# A minibinder against a putative gamma-glutamylcyclotransferase

The target is a putative gamma-glutamylcyclotransferase from Flavobacteriaceae.

Target sequence: MSSIHYIFSYGTLIDDRVQKALFHRSLENTPDVLPGYRIAEKKMYGRYLVVERTGNPQDSVPGYALAVKEEELTIADTYEGESYERITVKLKSGINAWLYVETGSR

Starting binder, 89 residues: RRNVEARLYLDESDRAVLEIIIDGRRYLFYFDEASREFVSEDDDSSVEIEEDDDGVLSILFRDPRGRIYVFFVFFEPDGDPTAEEARPN

Predicted starting complex, target first:
């Protein structure tokens, strides 16, 4: 059995149709909250969302913890593309999850 | 407005064509009856297509550089099919 990882998503990875296109299955998901971040919209080359660390303890991002196999992380990385990189964060539930942030933003 | 478009139509020879436009670049895929897949004749790009129970197609497009895009294609009763990208995060 491969290891189970969590991706915290606030975007299109939550969509079952995206999951089936990428992973050929539906992922188990659980509502959760990412504290200390805000969603921002970038308007360069269209519109896409990023999360920004704010340092304000009252800021949070609602979303879902998606359960993926270790090998599926590579697929998710390719889908998110070079504009994003992933870091480990701790969700309000206590789950450690991967979070995609804008490359170079930390 | 949008930097990504997808269209599905028949050409002059009644071949089904999937056209994807990303940032002004055009990618064409033709339906191959033998394989029952849409195939690029122009470059190394590829598509994978799944159909849900409602007849909505989910298209995974891989460009020649290996980037992945996902599109949904919706068939309208009285109009042309429409498409929209599932944008990353």
């Amino acid at each position: 059995m491969s290891s189970i990882h969590y991706i915290f998503s606030y975007g299109t990875l939550i969509d079952d149709r995206v999951q089936k296109a990428l992973f050929h299955r539906s992922l188990e998901n659980t509502p959760d909250v990412l504290p200390g971040y805000r969603i921002a919209e970038k308007k360069m080359y269209g519109r896409y969302l990023v999360v920004e660390r704010t340092g304000n303890p009252q800021d949070s991002v609602p979303g879902y913890a998606l359960a993926v196999k270790e090998e599926e992380l590579t697929i998710a990385d390719t889908y998110e593309g070079e504009s994003y990189e992933r870091i480990t964060v701790k969700l309000k539930s206590g789950i450690n999850a991967w979070l995609y942030v804008e490359t170079g933003s930390r | 407005r949008r930097n990504v478009e997808a269209r599905l139509y028949l050409d002059e020879s009644d071949r089904a064509v999937l056209e994807i436009i990303i940032d002004g670049r055009r990618y064409l895929f033709y339906f191959d009856e033998a394989s029952r897949e849409f195939v690029s004749e122009d470059d190394d790009s590829s598509v994978e297509i799944e159909e849900d129970d409602d007849g909505v197609l989910s298209i995974l497009f891989r460009d020649p550089r290996g980037r992945i895009y996902v599109f949904f294609v919706f068939f309208e009763p009285d109009g042309d099919p429409t498409a929209e990208e599932a944008r990353p995060n």

The site includes the target's helical Thr12, Arg17, Val18, Ala21, Leu22 and Tyr79, and its loop residues Arg47 and Tyr48. Below, residues not marked as the target's belong to the binder. However plausible they look, all structures and binding effects here are computed, not measured.

## The sheet and the C-terminal tail

The first design has arginine in place of Phe74, a strand residue that grazes target Arg17. Predicted outcome: essentially unchanged affinity. The arginine finds no lasting partner, so the ring probably contributes little. The starting binder remains the running best.

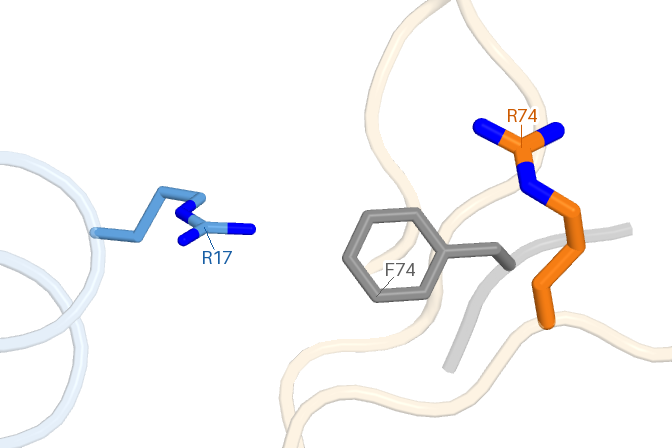
Arginine in place of Phe74 near target Arg17, with old side chains gray, new ones orange and target residues blue. Each close-up shows one of several predicted models, with close polar atoms joined by dashes; some don't hold up in repeat predictions, and the text doesn't count them.

Next come valines in place of Ala86 and Pro88, and arginine in place of Asn89. The original tail residues contact target Thr12, Tyr79 and Glu80, with Asn89 also reaching target Tyr10 and Tyr84. The change is predicted to hurt binding. No reliable complex emerges, and the three effects cannot be separated.

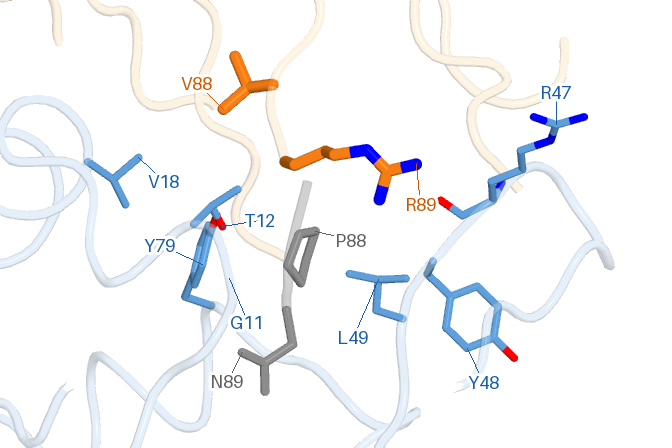
Arginine in place of Asn89 and valine in place of Pro88, overlaid on the earlier pose near target Thr12, Tyr48 and Tyr79.

Valine goes in place of Leu60, which rests against target Leu22. Bearing it, the binder is expected to bind less strongly. Its placement becomes uncertain, perhaps because valine is too short to maintain that hydrophobic contact.

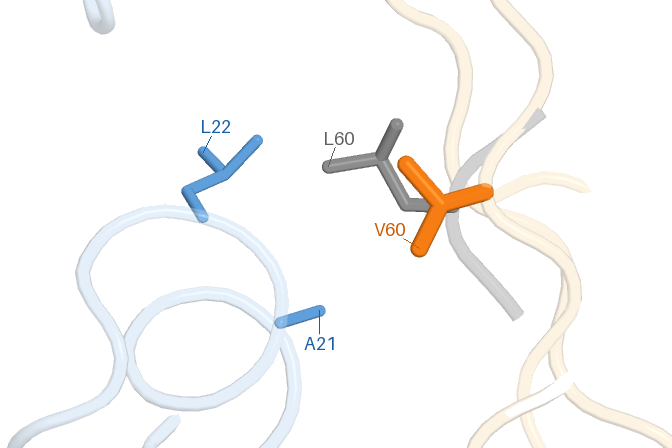
Valine in place of Leu60, near target Ala21 and Leu22.

With serine in place of Glu48, a strand residue that brushes target His24, the prediction is a gain of affinity. Serine makes no lasting contact, leaving the gain unexplained. This design becomes the running best.

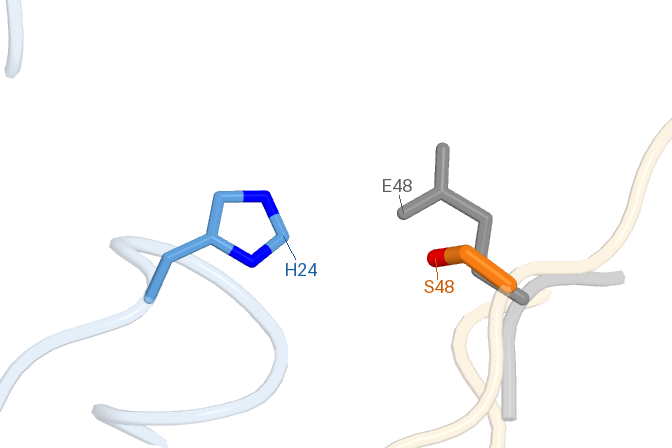
Serine in place of Glu48, near target His24.

The next design has isoleucine in place of Pro88, whose ring lies against target Tyr79 and Glu80. The change hurts predicted binding. No dependable binding mode remains, suggesting that the tail needs proline's compact shape or constrained backbone.

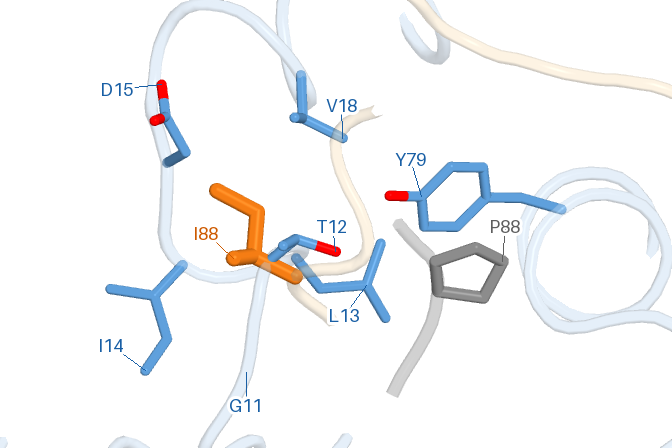
Isoleucine in place of Pro88, overlaid on the earlier pose near target Thr12, Val18 and Tyr79.

Asparagine goes in place of Asp52, which only skims target Arg17. The binder is now predicted to bind more strongly. Asn52 settles against that arginine, and the closer packing may outweigh the loss of a complementary charge. It joins Ser48 in the running best.

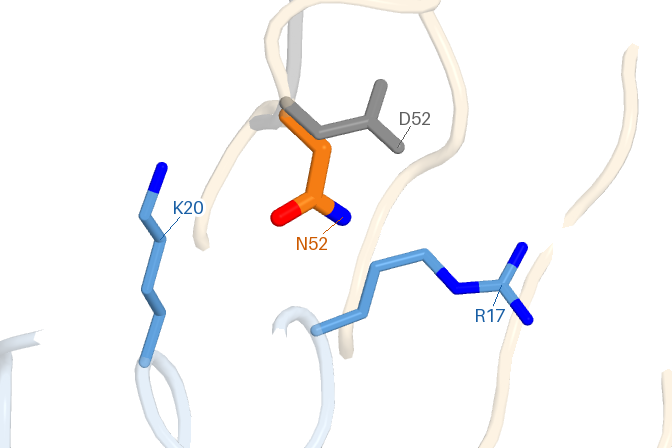
Asparagine in place of Asp52, near target Arg17 and Lys20.

## Around the target's Arg17 helix and Tyr79

One design combines glutamate in place of Asp53, tryptophan in place of Phe72 and valine in place of Ala86. Respectively, the originals graze target Lys20, pack against target Arg17 and Val18, and hydrogen-bond through the backbone to target Tyr79. Predicted outcome: a large loss of affinity. The binder cannot be placed reliably; all three side chains grow, so crowding is plausible.

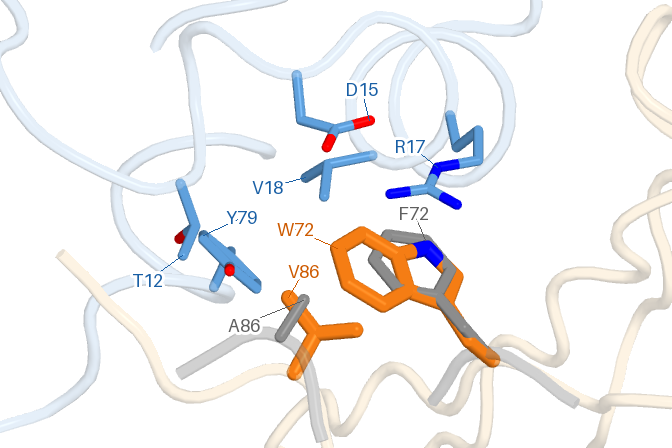
Tryptophan in place of Phe72 and valine in place of Ala86, near target Arg17, Val18 and Tyr79.

Another has leucine in place of Arg2, methionine in place of Val56 and glutamate in place of Ala86. Arg2 brushes target Tyr45 and Gly46, Val56 brushes target Arg17, and Ala86 bonds to target Tyr79. The change is predicted to hurt binding badly, leaving no convincing complex. A long, charged side chain at 86 is a suspect, though not tested alone.

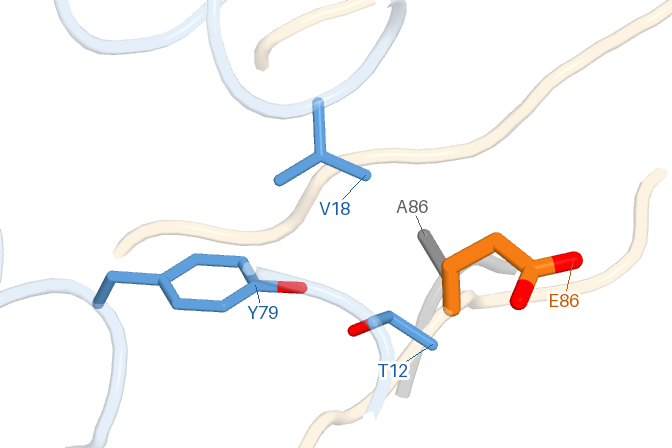
Glutamate in place of Ala86, near target Thr12, Val18 and Tyr79.

Methionine goes in place of Glu50, which hydrogen-bonds to target His24, and glycine in place of Phe74, at the fringe of target Arg17. This binder is expected to bind less strongly. Met50 leans on target Lys20, and Arg87 loses a bond to target Arg47. The lost polar contacts may matter, or glycine may loosen the strand.

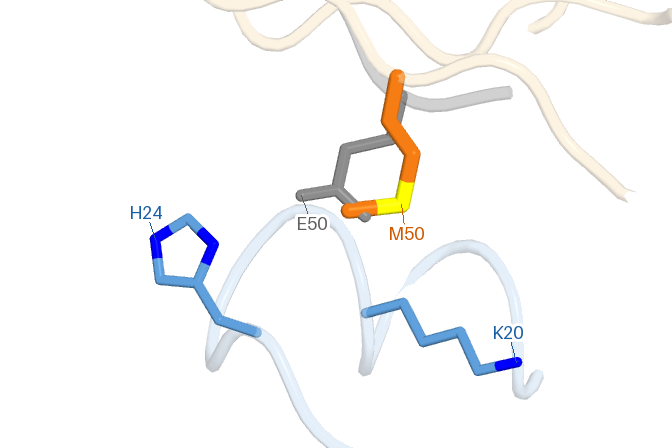
Methionine in place of Glu50, near target Lys20 and His24.

Next are isoleucine in place of Val73, which has no stable target partner, and proline in place of Arg87, which hydrogen-bonds to target Thr12 and Arg47. The prediction is a large gain of affinity. Pro87 packs against target Thr12 and Tyr48, and its backbone bonds to target Thr12 and Tyr79. Pro88 additionally reaches target Tyr48 and Tyr84, while Glu50 releases target His24. Consecutive prolines may stiffen the tail in a fitting shape, though Ile73 could help indirectly. Both enter the running best.

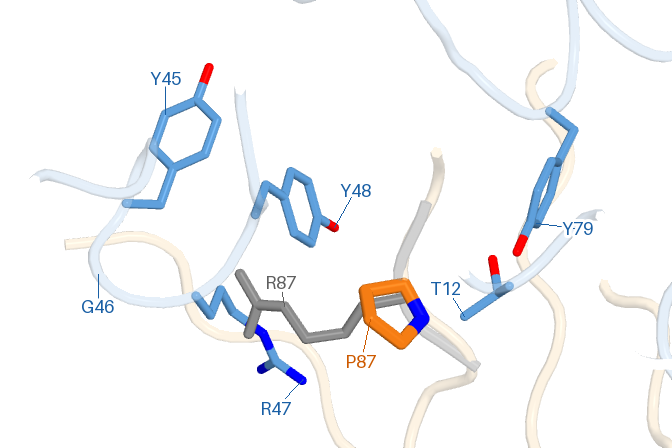
Proline in place of Arg87, near target Thr12, Arg47, Tyr48 and Tyr79.

Leucines go in place of Phe72 and Phe74, and valine in place of Glu85. Phe72 covers target Arg17 and Val18, Phe74 grazes that arginine, and Glu85 forms a salt bridge with target Arg47 and a hydrogen bond with target Tyr48. The change sharply hurts predicted binding. Leu72 retains only target Arg17, and neither Leu74 nor Val85 holds a contact. Lost packing and charge pairing probably both count.

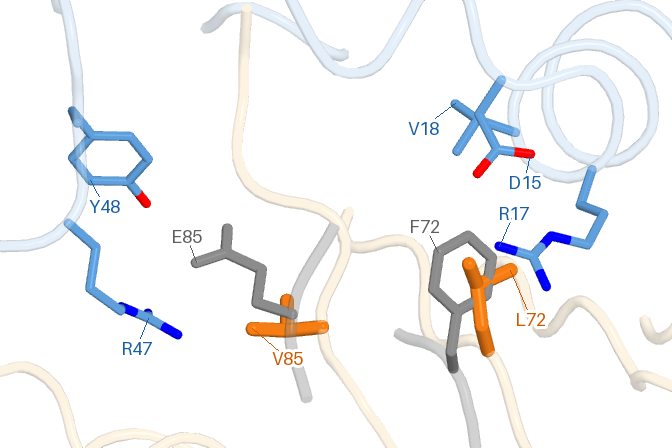
Leucine in place of Phe72 and valine in place of Glu85, near target Arg17, Val18, Arg47 and Tyr48.

The following design has methionine in place of Arg2, leucine in place of Ile68 and alanine in place of Phe72. The originals pack, in order, against target Tyr45, target Thr78 and Tyr79, and target Arg17 and Val18. It is predicted to bind far less strongly. The binder shifts: Met2 and Ala72 disengage, Leu68 moves toward target Ala21 and Leu22, and Asp54 loses its salt bridge to target Arg17. Removing the phenyl ring may unseat the sheet.

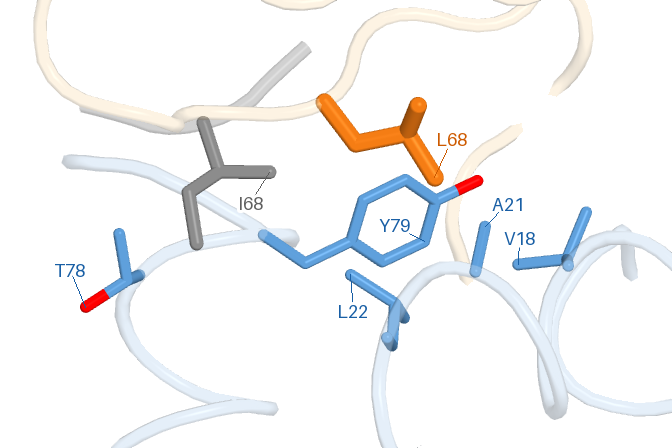
Leucine in place of Ile68, near target Ala21, Leu22, Thr78 and Tyr79.

## The outer strands and the sheet face

Arginine goes in place of Tyr30, a strand residue with no regular target contact. Predicted outcome: loss of affinity. Arg30 makes none either, and the few contacts gained elsewhere do not explain the result.

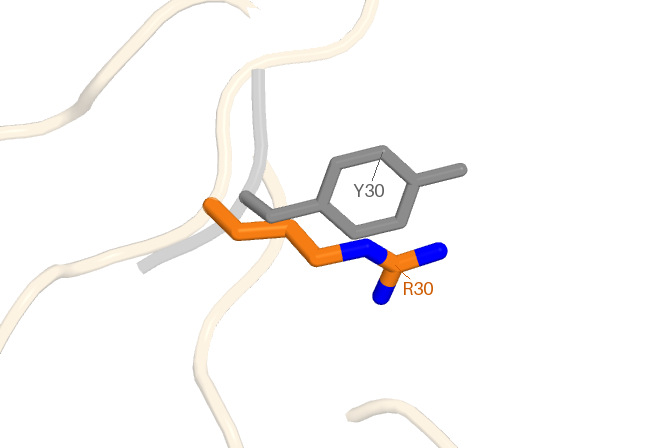
Arginine in place of Tyr30, with no target residue close enough to draw.

Next come alanine in place of Val4, which skims target Arg47 and Tyr48, and valine in place of Leu60, the partner of target Leu22. The change is predicted to hurt binding. Ala4 disengages and Val60 meets target Ala21 instead, while Asp54 loses target Arg17 and Ile68 loses target Tyr79. Again, valine seems a poor fit at 60.

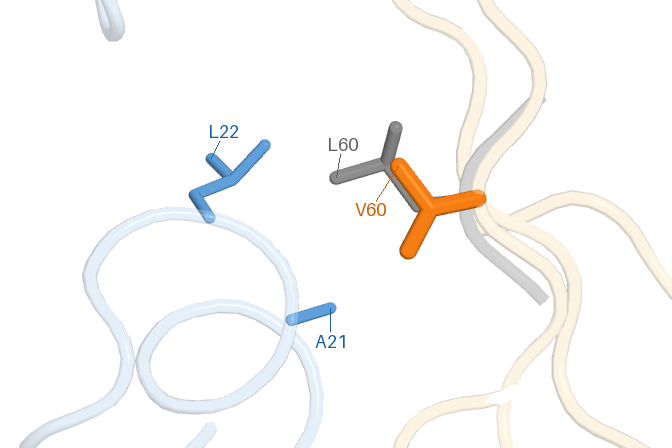
Valine in place of Leu60, beside target Ala21 and Leu22.

Another design has threonine in place of Val4, asparagine in place of Leu60 and alanine in place of Arg62. The first two originals sit as before, and Arg62 brushes target Thr78. The binder is expected to bind about as strongly. Thr4 hydrogen-bonds to target Arg47 and Asn60 to the backbone of target Ala21, while Ala62 makes no stable contact. These bonds may offset the lost hydrophobic packing. The running best stands.

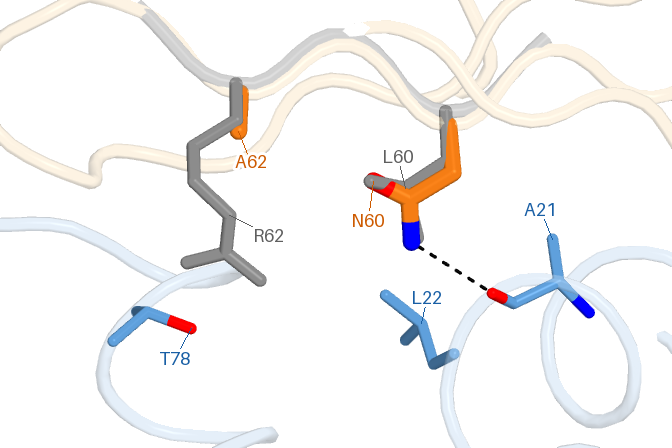
Asparagine in place of Leu60 and alanine in place of Arg62, near target Ala21, Leu22 and Thr78.

Serine goes in place of Glu50, histidine in place of Val56 and tryptophan in place of Phe72. Glu50 now rests on target Lys20, Val56 grazes target Arg17, and Phe72 covers target Arg17 and Val18. The prediction is a large loss of affinity. The binder moves, His56 and Trp72 find no partners, and Asn52 and Asp54 release target Arg17. The larger rings may not fit against this helix.

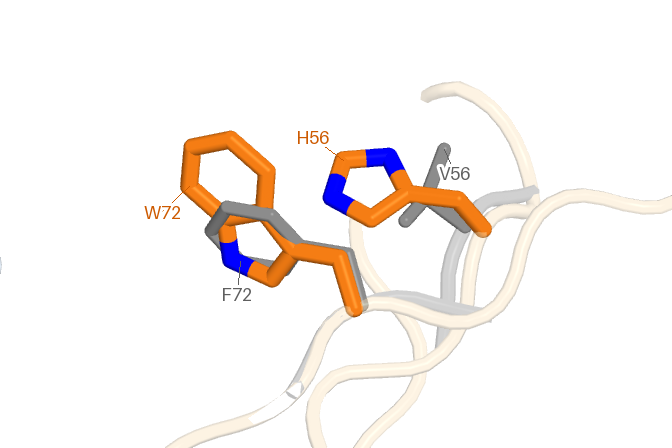
Tryptophan in place of Phe72 and histidine in place of Val56, with the old binder overlaid on the new pose and no target residue close enough to draw.

## The target's Tyr79 region and the tail

This design has glutamate in place of Asn3, and glutamines in place of Arg67 and Glu76. Of the originals, only Arg67 keeps a target contact, with Gly81. The change helps predicted binding. Gln67 hydrogen-bonds to the backbone of target Thr78 and Tyr79, plausibly reaching free carbonyls at the helix end. Glu3 and Gln76 remain unengaged but cannot be ruled out as contributors. All three join the running best.

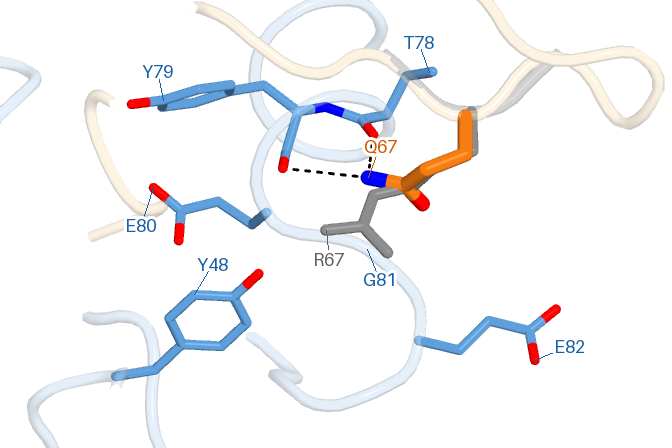
Glutamine in place of Arg67, near target Thr78, Tyr79 and Gly81.

Tryptophan goes in place of Pro88, which nestles among target Tyr48, Tyr79, Glu80 and Tyr84. Bearing it, the binder is predicted to bind far less strongly. Trp88 keeps only target Tyr48, and Ala86 loses target Thr12 and Tyr79. The indole seems too bulky for this pocket.

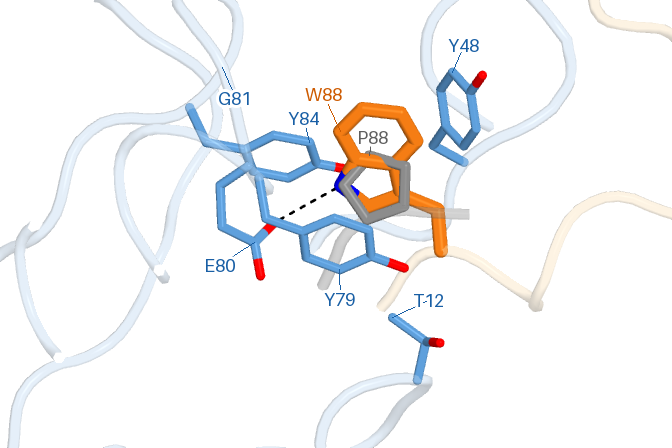
Tryptophan in place of Pro88, near target Tyr48, Tyr79, Glu80 and Tyr84.

Threonine goes in place of Ala86 and methionine in place of Pro87; both originals pack against target Thr12 and bond through their backbones to target Tyr79. Predicted outcome: a large loss of affinity. Thr86 adds contacts with target Val18 and Tyr79, but Met87 loses the packing on target Thr12 and the bond to target Tyr79. Lost rigidity or crowding may outweigh the additions.

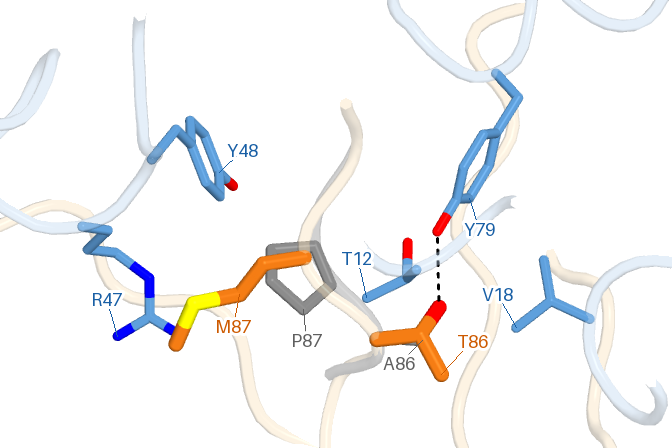
Methionine in place of Pro87 and threonine in place of Ala86, near target Thr12, Tyr48 and Tyr79.

## What the target asks of a binder

The overall best carries Glu3, Ser48, Asn52, Gln67, Ile73, Gln76 and Pro87. It has a confidently modelled interface and is predicted to bind far better than the start.

Final sequence: RREVEARLYLDESDRAVLEIIIDGRRYLFYFDEASREFVSEDDDSSVSIEENDDGVLSILFRDPRGQIYVFFIFFQPDGDPTAEEAPPN

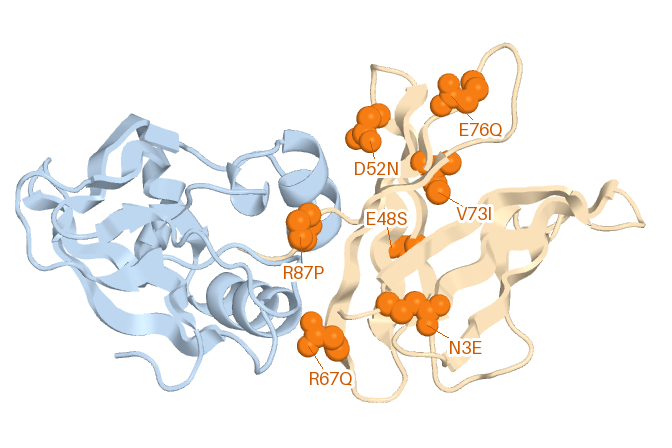
The final complex, with the target pale blue, the binder pale orange and side chains that differ from the start as orange spheres.

The predictions favor a compact, rigid tail of Ala86, Pro87 and Pro88 against target Thr12, Tyr48 and Tyr79. Flanking it, acidic Glu85 pairs with target Arg47, and polar Asn89 hydrogen-bonds to target Tyr10 and nearby backbone. Pro88 has the clearest evidence, since both isoleucine and tryptophan lower predicted affinity on their own.

On the sheet, they favor hydrophobic Phe72 over target Arg17 and Val18, Ile68 and Val70 on target Tyr79, and Leu60 on target Leu22, although asparagine at 60 is tolerated in one combination. Around that patch, Asn52 and Asp54 meet target Arg17, Gln67 bonds to the target's backbone, and serine is preferred to glutamate at 48.

They disfavor bulk at 88, valine at 60 and arginine at 30. Every design that enlarges Ala86 or replaces Phe72 also fares worse, though always with other replacements present.